Designing a minibinder against a DUF2513 domain-containing protein from Weissella

Target sequence: MKLLEDNVRSVLLDMEDHMKLHEDWQNRDLMDASERTKINIDDYVYTIDNLLDGGYILGKRLGTMGDGDIYMIKSLSFSGHQFLDTVRSPEIWRQTKNVTSKVGSVTVEILSQVATNIISKQLGLN

Starting binder: SPGRRPRLAIYDLESGEYVGVPDSVDWSKYWDEIQRKIEENPDEPSSLIVEDDDGRRYEVIILWED

The predicted pose of the binder on its target:
């Protein structure tokens, strides 16, 4: 399963727009979000797993004997908000993907580092 | 780290069929109890009954996988 860059950004934007204060998302909320974002459920869950593992969203996961886990997603983390702010601009995002398209597989951390470097260069902070 | 991991198996209590993760259960009601059973019974099977919004009951079996 390959992590898709656009799914990372789309999942976080959708969470920002729809997740309410003091309202955890469970599996049923992830299904709704998968439909809303037009990301199939397998890719959606894979994206969630990468965001949890990277600390970009806060939540818990319990394994099952089947193919799915039980999720309890609390919020975007501080790092998740920072990442989203760096890639919110479609222009910054396009430039980020242009840089990362040269590698075979990317992580959320690589996306974050590349986007931050692009912003720093545009602001002259080198 | 890969050690022994708890894994849940969820069955419809009436039919005995495996159901995956039923969307009708509010898992926030049971999360703390599940975590407590995991912590208090490491490497040992345990179980609980959960109920969805419609009154349908499920058995949640906590198993340990190497």
């Amino acid at each position: 399963m390959k992590l898709l860059e656009d799914n990372v950004r789309s999942v976080l934007l959708d969470m920002e727009d729809h997740m309410k204060l003091h309202e955890d998302w469970q599996n049923r909320d992830l299904m709704d979000a998968s439909e809303r974002t037009k990301i199939n459920i397998d890719d959606y869950v894979y994206t969630i797993d990468n965001l949890l593992d990277g600390g970009y969203i806060l939540g818990k996961r319990l394994g099952t004997m089947g193919d799915g886990d039980i999720y309890m997603i609390k919020s975007l983390s501080f790092s998740g908000h920072q990442f989203l702010d760096t890639v919110r601009s479609p222009e910054i995002w396009r430039q980020t993907k242009n840089v990362t398209s040269k590698v075979g597989s990317v992580t959320v951390e690589i996306l974050s580092q590349v986007a931050t470097n692009i912003i720093s260069k545009q602001l002259g902070l080198n | 780290s890969p050690g022994r991991r708890p894994r849940l198996a969820i069955y419809d209590l009436e039919s005995g069929e495996y159901v995956g993760v039923p969307d009708s259960v509010d898992w926030s009601k049971y999360w703390d109890e599940i975590q407590r059973k995991i912590e208090e019974n490491p490497d040992e099977p345990s179980s609980l009954i959960v109920e969805d919004d419609d009154g349908r009951r499920y058995e949640v079996i906590i198993l340990w996988e190497d």

All structures and binding effects described here come from computer predictions of the complex, not from measurements.

Problem: What does Q35→E, in the binder's first helix, do to the starting design?

Solution: It is predicted to improve binding. Q35 only grazes target L62, whereas E35 lies against target K60 and forms a salt bridge with it. Binder W31 also picks up target Y71. Pairing an acid with the lysine probably explains the gain. This variant becomes the incumbent, the best design so far and the basis for further mutations.

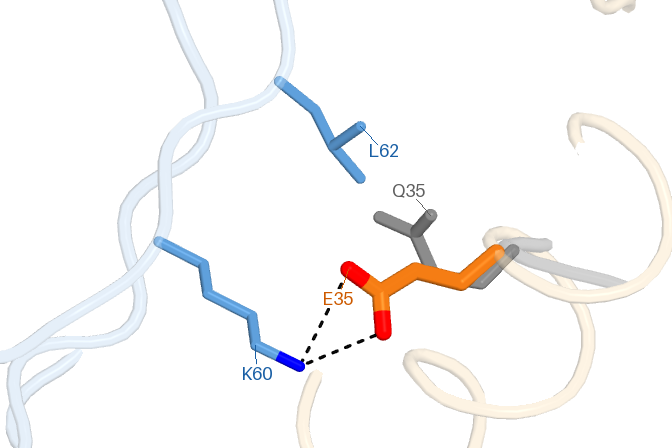
Q35→E beside target K60 and L62, with the old side chain gray, the new one orange and target residues blue. In every panel, a dashed line is a polar contact in that particular model; the text counts only contacts that most of the models share.

Problem: How does the incumbent respond to L63→M/E65→F in its fourth strand?

Solution: Predicted binding is about the same. F65 packs against target M65, which E65 hardly reached, but M63 gives up the leucine's contact with that methionine. Binder Y18 also loses its hydrogen bond to the backbone of target G66. Gains and losses may cancel, and the incumbent stays.

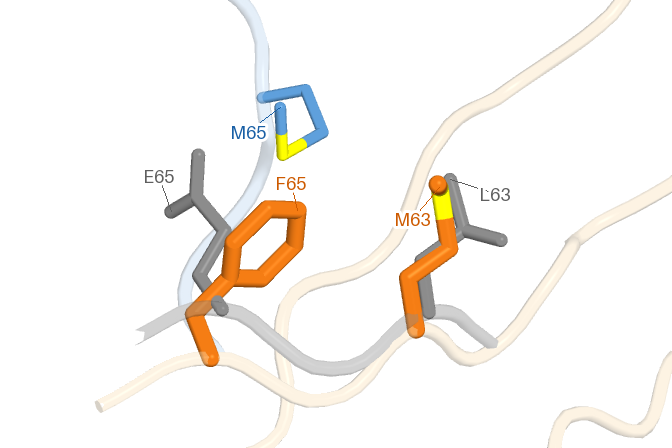
L63→M/E65→F with target M65.

Problem: What follows from R4→L/W31→I, in the binder's opening loop and first helix?

Solution: The pair is predicted to boost binding. Position 4 has no lasting target contact with either residue. W31 spreads across target K60, L62, I70, Y71 and M72, while I31 rests on L62 alone. Binder I34 now packs on L62 too, and binder L8 on target T64, though some contacts elsewhere disappear. The smaller side chain may let the helix settle around L62, but neither mutation is tested alone. Both enter the incumbent.

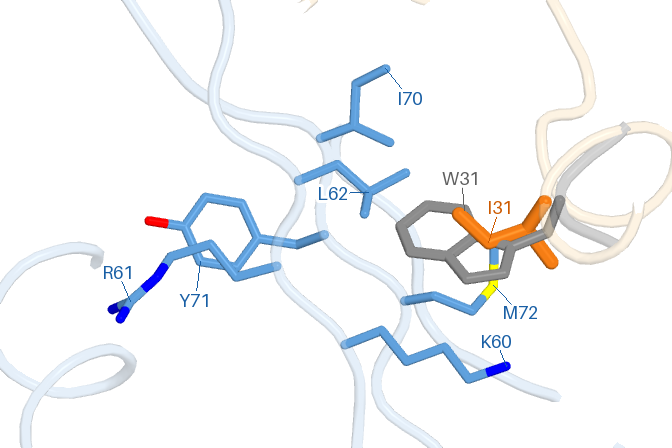
W31→I among target K60, R61, L62, I70, Y71 and M72.

Problem: How does I34→V/E35→K, at adjacent positions in the first helix, fare?

Solution: It is predicted to impair binding severely, and no reliable binding arrangement emerges. In the incumbent, I34 contacts target L62 and E35 pairs with target K60. Valine shortens the first side chain, and lysine would set a positive charge beside K60. Repulsion is a plausible cause, though lost packing could contribute. Neither mutation is kept.

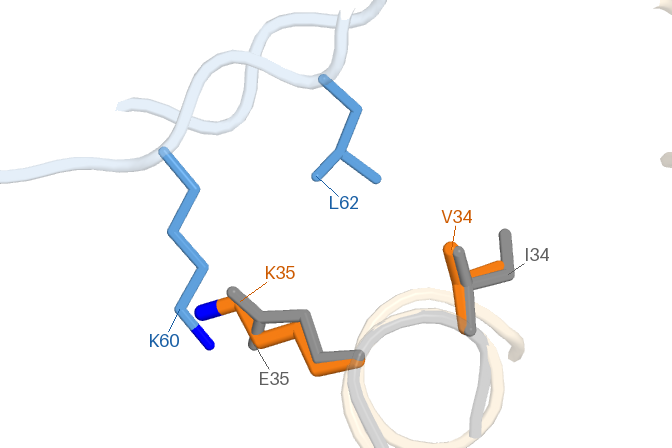
I34→V/E35→K superimposed on the incumbent's complex, near target K60 and L62.

Problem: What happens with I38→Q in the first helix and D53→H in a binder loop?

Solution: Predicted binding diminishes sharply, so the incumbent stands. Binder D53 forms a salt bridge with target R28, whereas H53 merely brushes target R61. Q38 loses the isoleucine's faint contact with target L62. The binder shifts, and its D23 and S28 stop packing on target R28 and M72, respectively. The salt bridge may help hold the binder's orientation, although its removal is not tested separately.

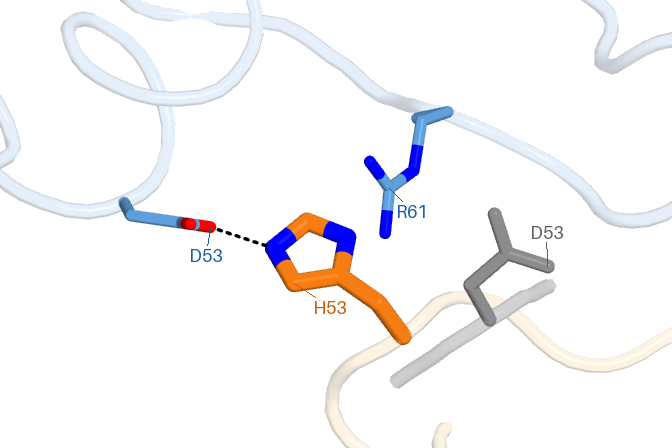
Binder D53→H, with the designs superimposed and the target's own D53 and R61 drawn.

Problem: What is the effect of V25→H/L63→W, in a binder loop and the fourth strand?

Solution: The variant is predicted to impair binding greatly, leaving no trustworthy model of the complex. V25 lightly touches target Q26 and R28, and L63 lightly touches target M65. Such marginal contacts do not explain the result. The larger rings might crowd the interface or disturb the binder's fold. The variant is dropped.

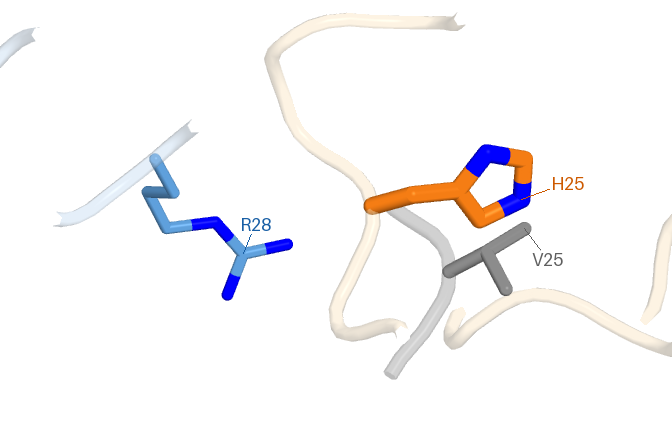
V25→H near target R28.

Problem: What does E65→P do in the binder's fourth strand?

Solution: It leaves predicted binding essentially unchanged. E65 packs against target M65 in this incumbent, and proline gives that up. Binder D23 also stops packing on target R28. The contact from position 65 appears dispensable, and the incumbent remains.

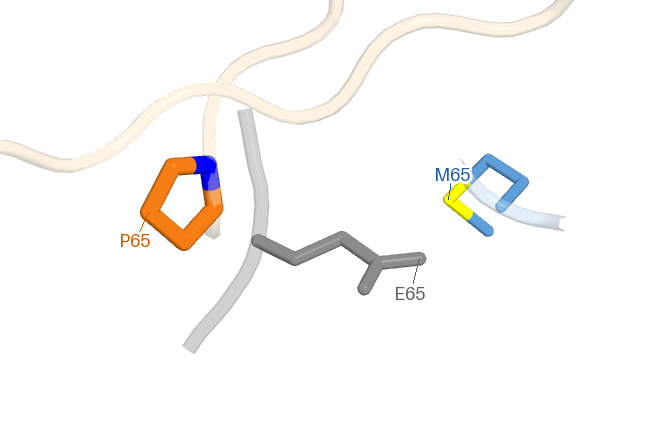
E65→P beside target M65.

Problem: How does L8→F/A9→L, in the binder's first strand, compare with the incumbent?

Solution: It is predicted to diminish binding substantially and is set aside. F8 keeps the leucine's backbone hydrogen bonds to target G63 and M65 and its packing on L62 and T64, and adds G63 packing. L9, despite its size, has less contact with target M65 than alanine does, and binder E65 loses that methionine too. Extra bulk may fit poorly where the backbones pair, but either mutation could be responsible.

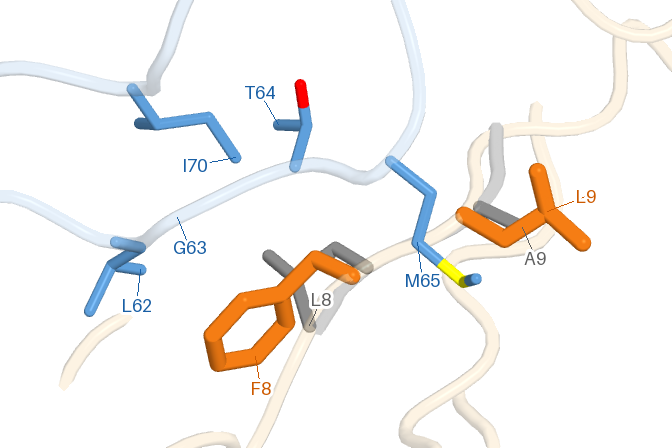
L8→F/A9→L with target L62, G63, T64, M65 and I70.

Problem: What comes of S28→H in the binder's first helix?

Solution: Binding is predicted to hold roughly level. Histidine retains the serine's contact with target M72 and reaches target D24 and Q26, hydrogen bonding to the backbone of the former and to the latter. Meanwhile, binder D23, I34 and E65 lose packing on target R28, L62 and M65, respectively. The new bonds may simply offset these losses. The incumbent is retained.

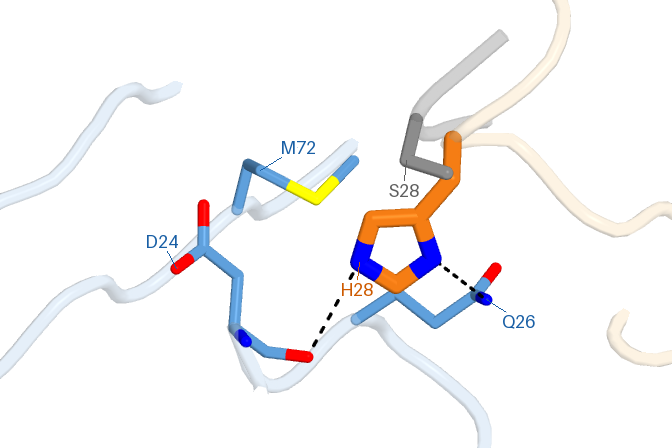
S28→H with target D24, Q26 and M72.

Problem: Where does I10→V/I31→F, in the first strand and first helix, leave the design?

Solution: These mutations are predicted to impair binding and are not adopted. V10 loses the isoleucine's slight contact with target I70. F31 extends beyond target L62 to K60, I70 and M72, much as tryptophan did. Broader contact again goes with the weaker prediction, suggesting that position 31 suits a compact side chain, though shortening I10 may also matter.

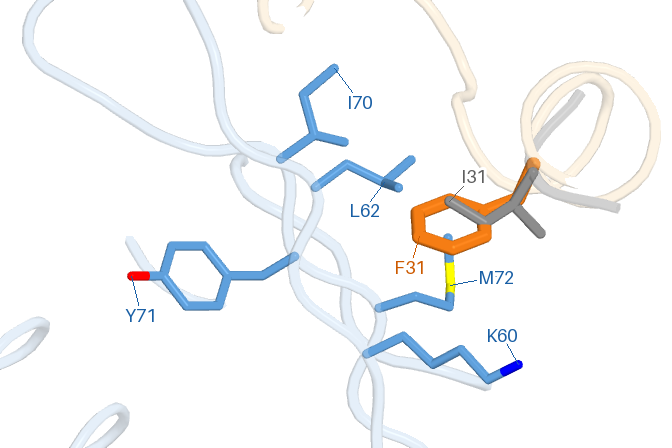
I31→F among target K60, L62, I70, Y71 and M72.

Problem: What about L8→Y/E65→Q, in the binder's first and fourth strands?

Solution: The change is predicted to diminish binding, so the incumbent stays. Y8 preserves the leucine's packing and backbone bonds, and Q65 still contacts target M65. Elsewhere, binder V21 and W27 gain contacts, while D23, S28 and E35 lose packing on target R28, M72 and K60, respectively. Since position 65 tolerates even proline, the aromatic ring at 8 is the likelier cause, perhaps by nudging the rest of the interface.

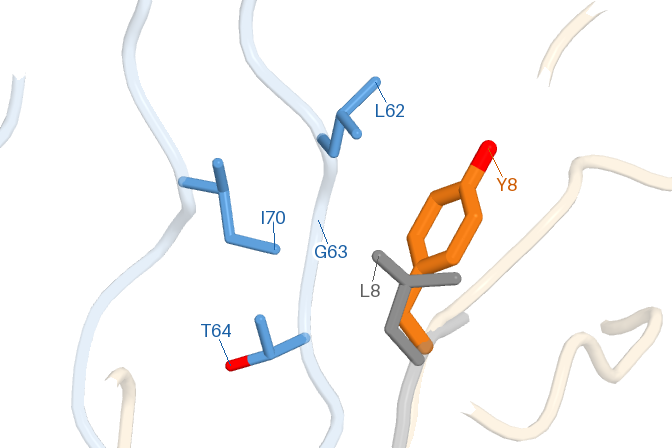
L8→Y with target L62, G63, T64 and I70.

Problem: How does the design take R7→M/I31→R, in the first strand and first helix?

Solution: A large loss of binding is predicted. M7 packs along target G63, T64 and M65, but lacks the arginine's hydrogen bond to the T64 backbone. R31 leaves target L62 for M72, removing a hydrophobic contact and bringing a charge toward a largely nonpolar patch. Either change could be costly, and neither is carried forward.

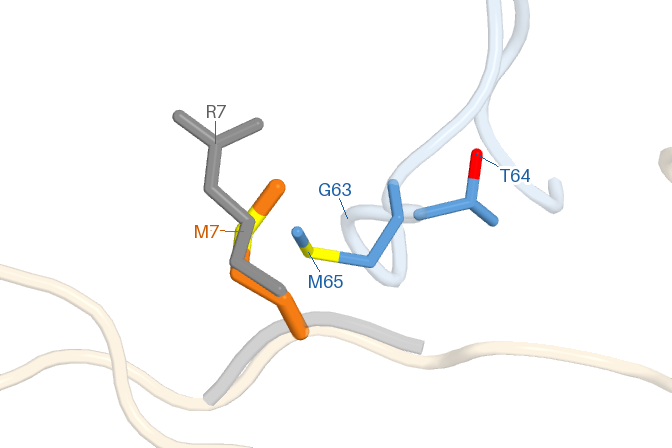
R7→M beside target G63, T64 and M65.

Problem: What results from V21→W in a binder loop, combined with E65→P in the fourth strand?

Solution: The combination is predicted to impair binding heavily and is discarded. V21 sits on target I70, whereas W21 lies against target G59, K60 and M72 in a shifted complex. P65 leaves target M65 and just skims target R28. Binder R7 and D23 lose their hydrogen bonds to target T64 and R28, respectively. Because E65→P alone makes little difference, tryptophan is the likely cause, probably being too large for the valine's place.

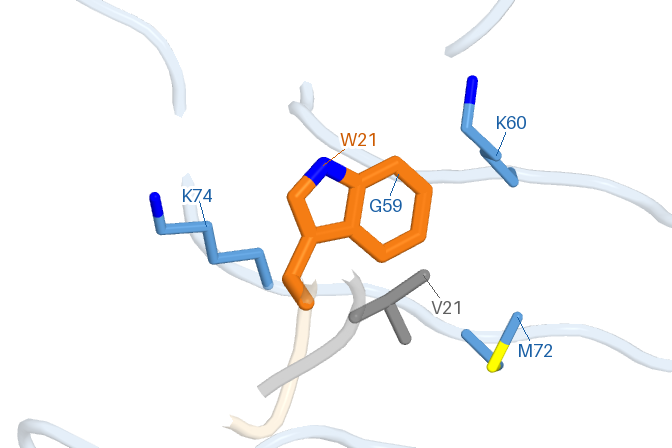
V21→W, with the designs superimposed and target G59, K60, M72 and K74 drawn.

Problem: What does A9→R/E35→Q, in the first strand and first helix, bring?

Solution: Predicted binding falls steeply, and the incumbent holds. R9 contacts target M65 as alanine does. Q35 still lies against target K60 but cannot form the salt bridge, and binder R7 loses its hydrogen bond to the target T64 backbone. Undoing Q35→E probably accounts for part of the drop, and bulk at position 9 may add to it.

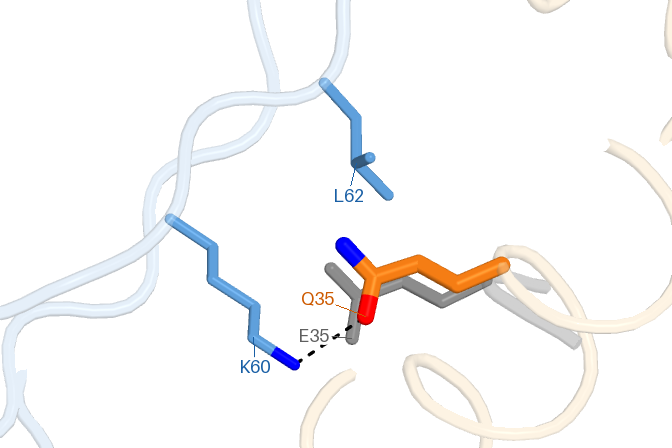
E35→Q near target K60 and L62.

Problem: How does D23→L/S28→R, in a binder loop and the first helix, turn out?

Solution: Together they are predicted to improve binding. D23 packs on target R28 and hydrogen bonds to it through the backbone. L23 gives up that bond but nestles against target N27, R28 and M31, while binder V21 gains target N27 and D69. The binder's new R28 keeps contact with target M72, though it lies near the like charge of the target's R28. Hydrophobic packing by the leucine plausibly drives the gain, but the mutations are not separated. Both join the incumbent.

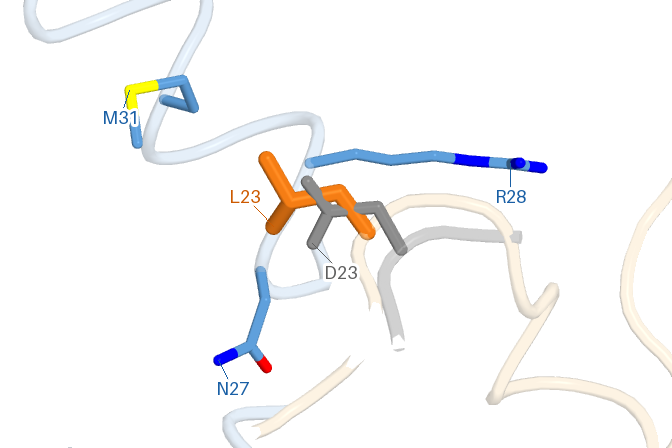
D23→L with target N27, R28 and M31.

Problem: What happens when this incumbent receives L23→K/E65→A, in that loop and the fourth strand?

Solution: The pair is predicted to diminish binding and is not kept. K23 restores the backbone hydrogen bond to target R28 and still touches R28 and M31, but loses N27 and places a positive charge near the arginine. A65 sheds only a faint contact with target M65. This suggests that nonpolar packing at position 23 is worth more than the hydrogen bond.

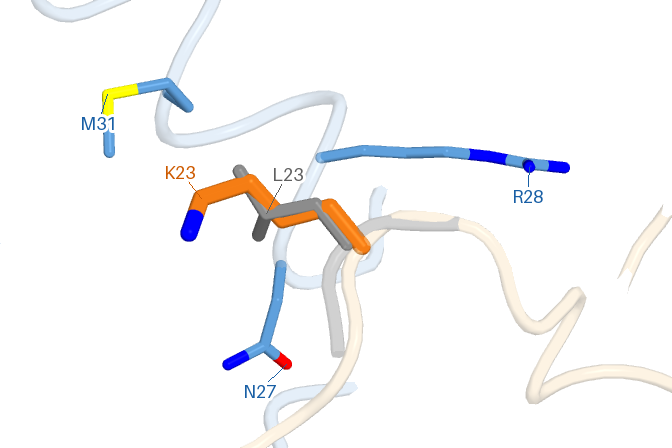
L23→K with target N27, R28 and M31.

Problem: What is the outcome of G20→Q/E35→F, in a binder loop and the first helix?

Solution: Little change in binding is predicted. G20 scarcely meets target D67, whereas Q20 packs on G66 and D67 and hydrogen bonds to the D67 backbone. F35 exchanges the salt bridge for packing on target K60 and L62, and binder V21 loses target N27 and D69. The salt bridge thus seems replaceable when other contacts compensate. The incumbent stays.

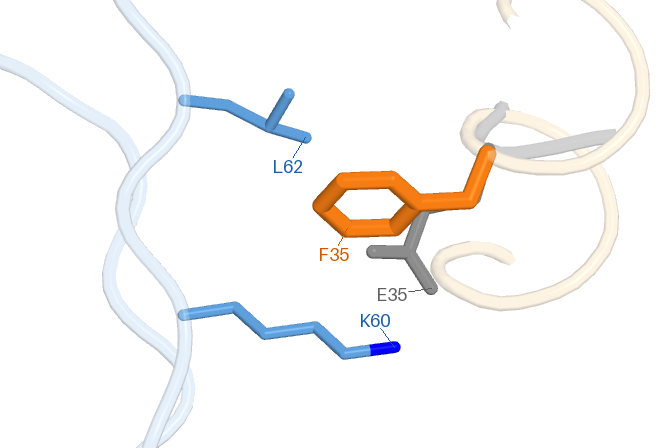
E35→F beside target K60 and L62.

The best design overall carries R4→L/D23→L/S28→R/W31→I/Q35→E. Its interface is modelled with confidence, and it is predicted to bind far better than the starting design.

Final binder: SPGLRPRLAIYDLESGEYVGVPLSVDWRKYIDEIERKIEENPDEPSSLIVEDDDGRRYEVIILWED

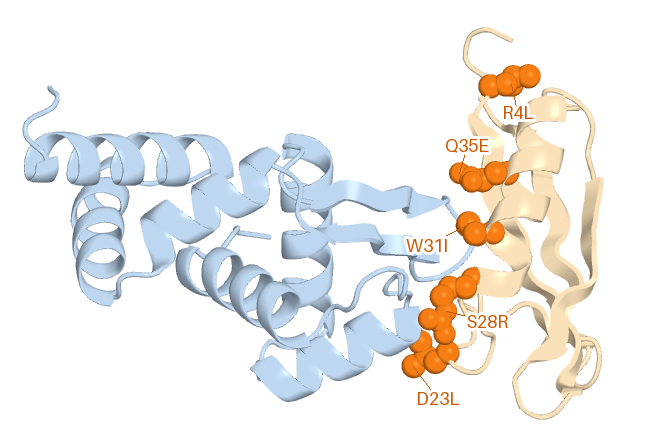
The final complex, with the target pale blue, the binder pale orange and side chains that differ from the start as orange spheres.

Against this target, the predictions favor a first strand that pairs with the backbone of target G63 and M65, with R7 alongside, leucine at 8 and a small alanine at 9. They favor moderately sized hydrophobic side chains on the nonpolar patches: binder I31 on target L62, V21 on I70, and L23 against N27, R28 and M31. Binder D26 and W27 hydrogen bond to target Q26, and W27 also covers I70, although neither position is varied.

The predictions also favor acids facing the target's basic residues, with binder D53 at R28 and E35 at K60, though phenylalanine at 35 holds level when accompanied by Q20. Positions 28 and 65 appear tolerant. The changes to avoid, all inferred from paired mutations, are aromatic rings at 8, 21 and 31, long side chains at 9, positive charges at 23, 31 and 35, and loss of the acid at 53. A broader spread of contacts does not by itself bring better predicted binding.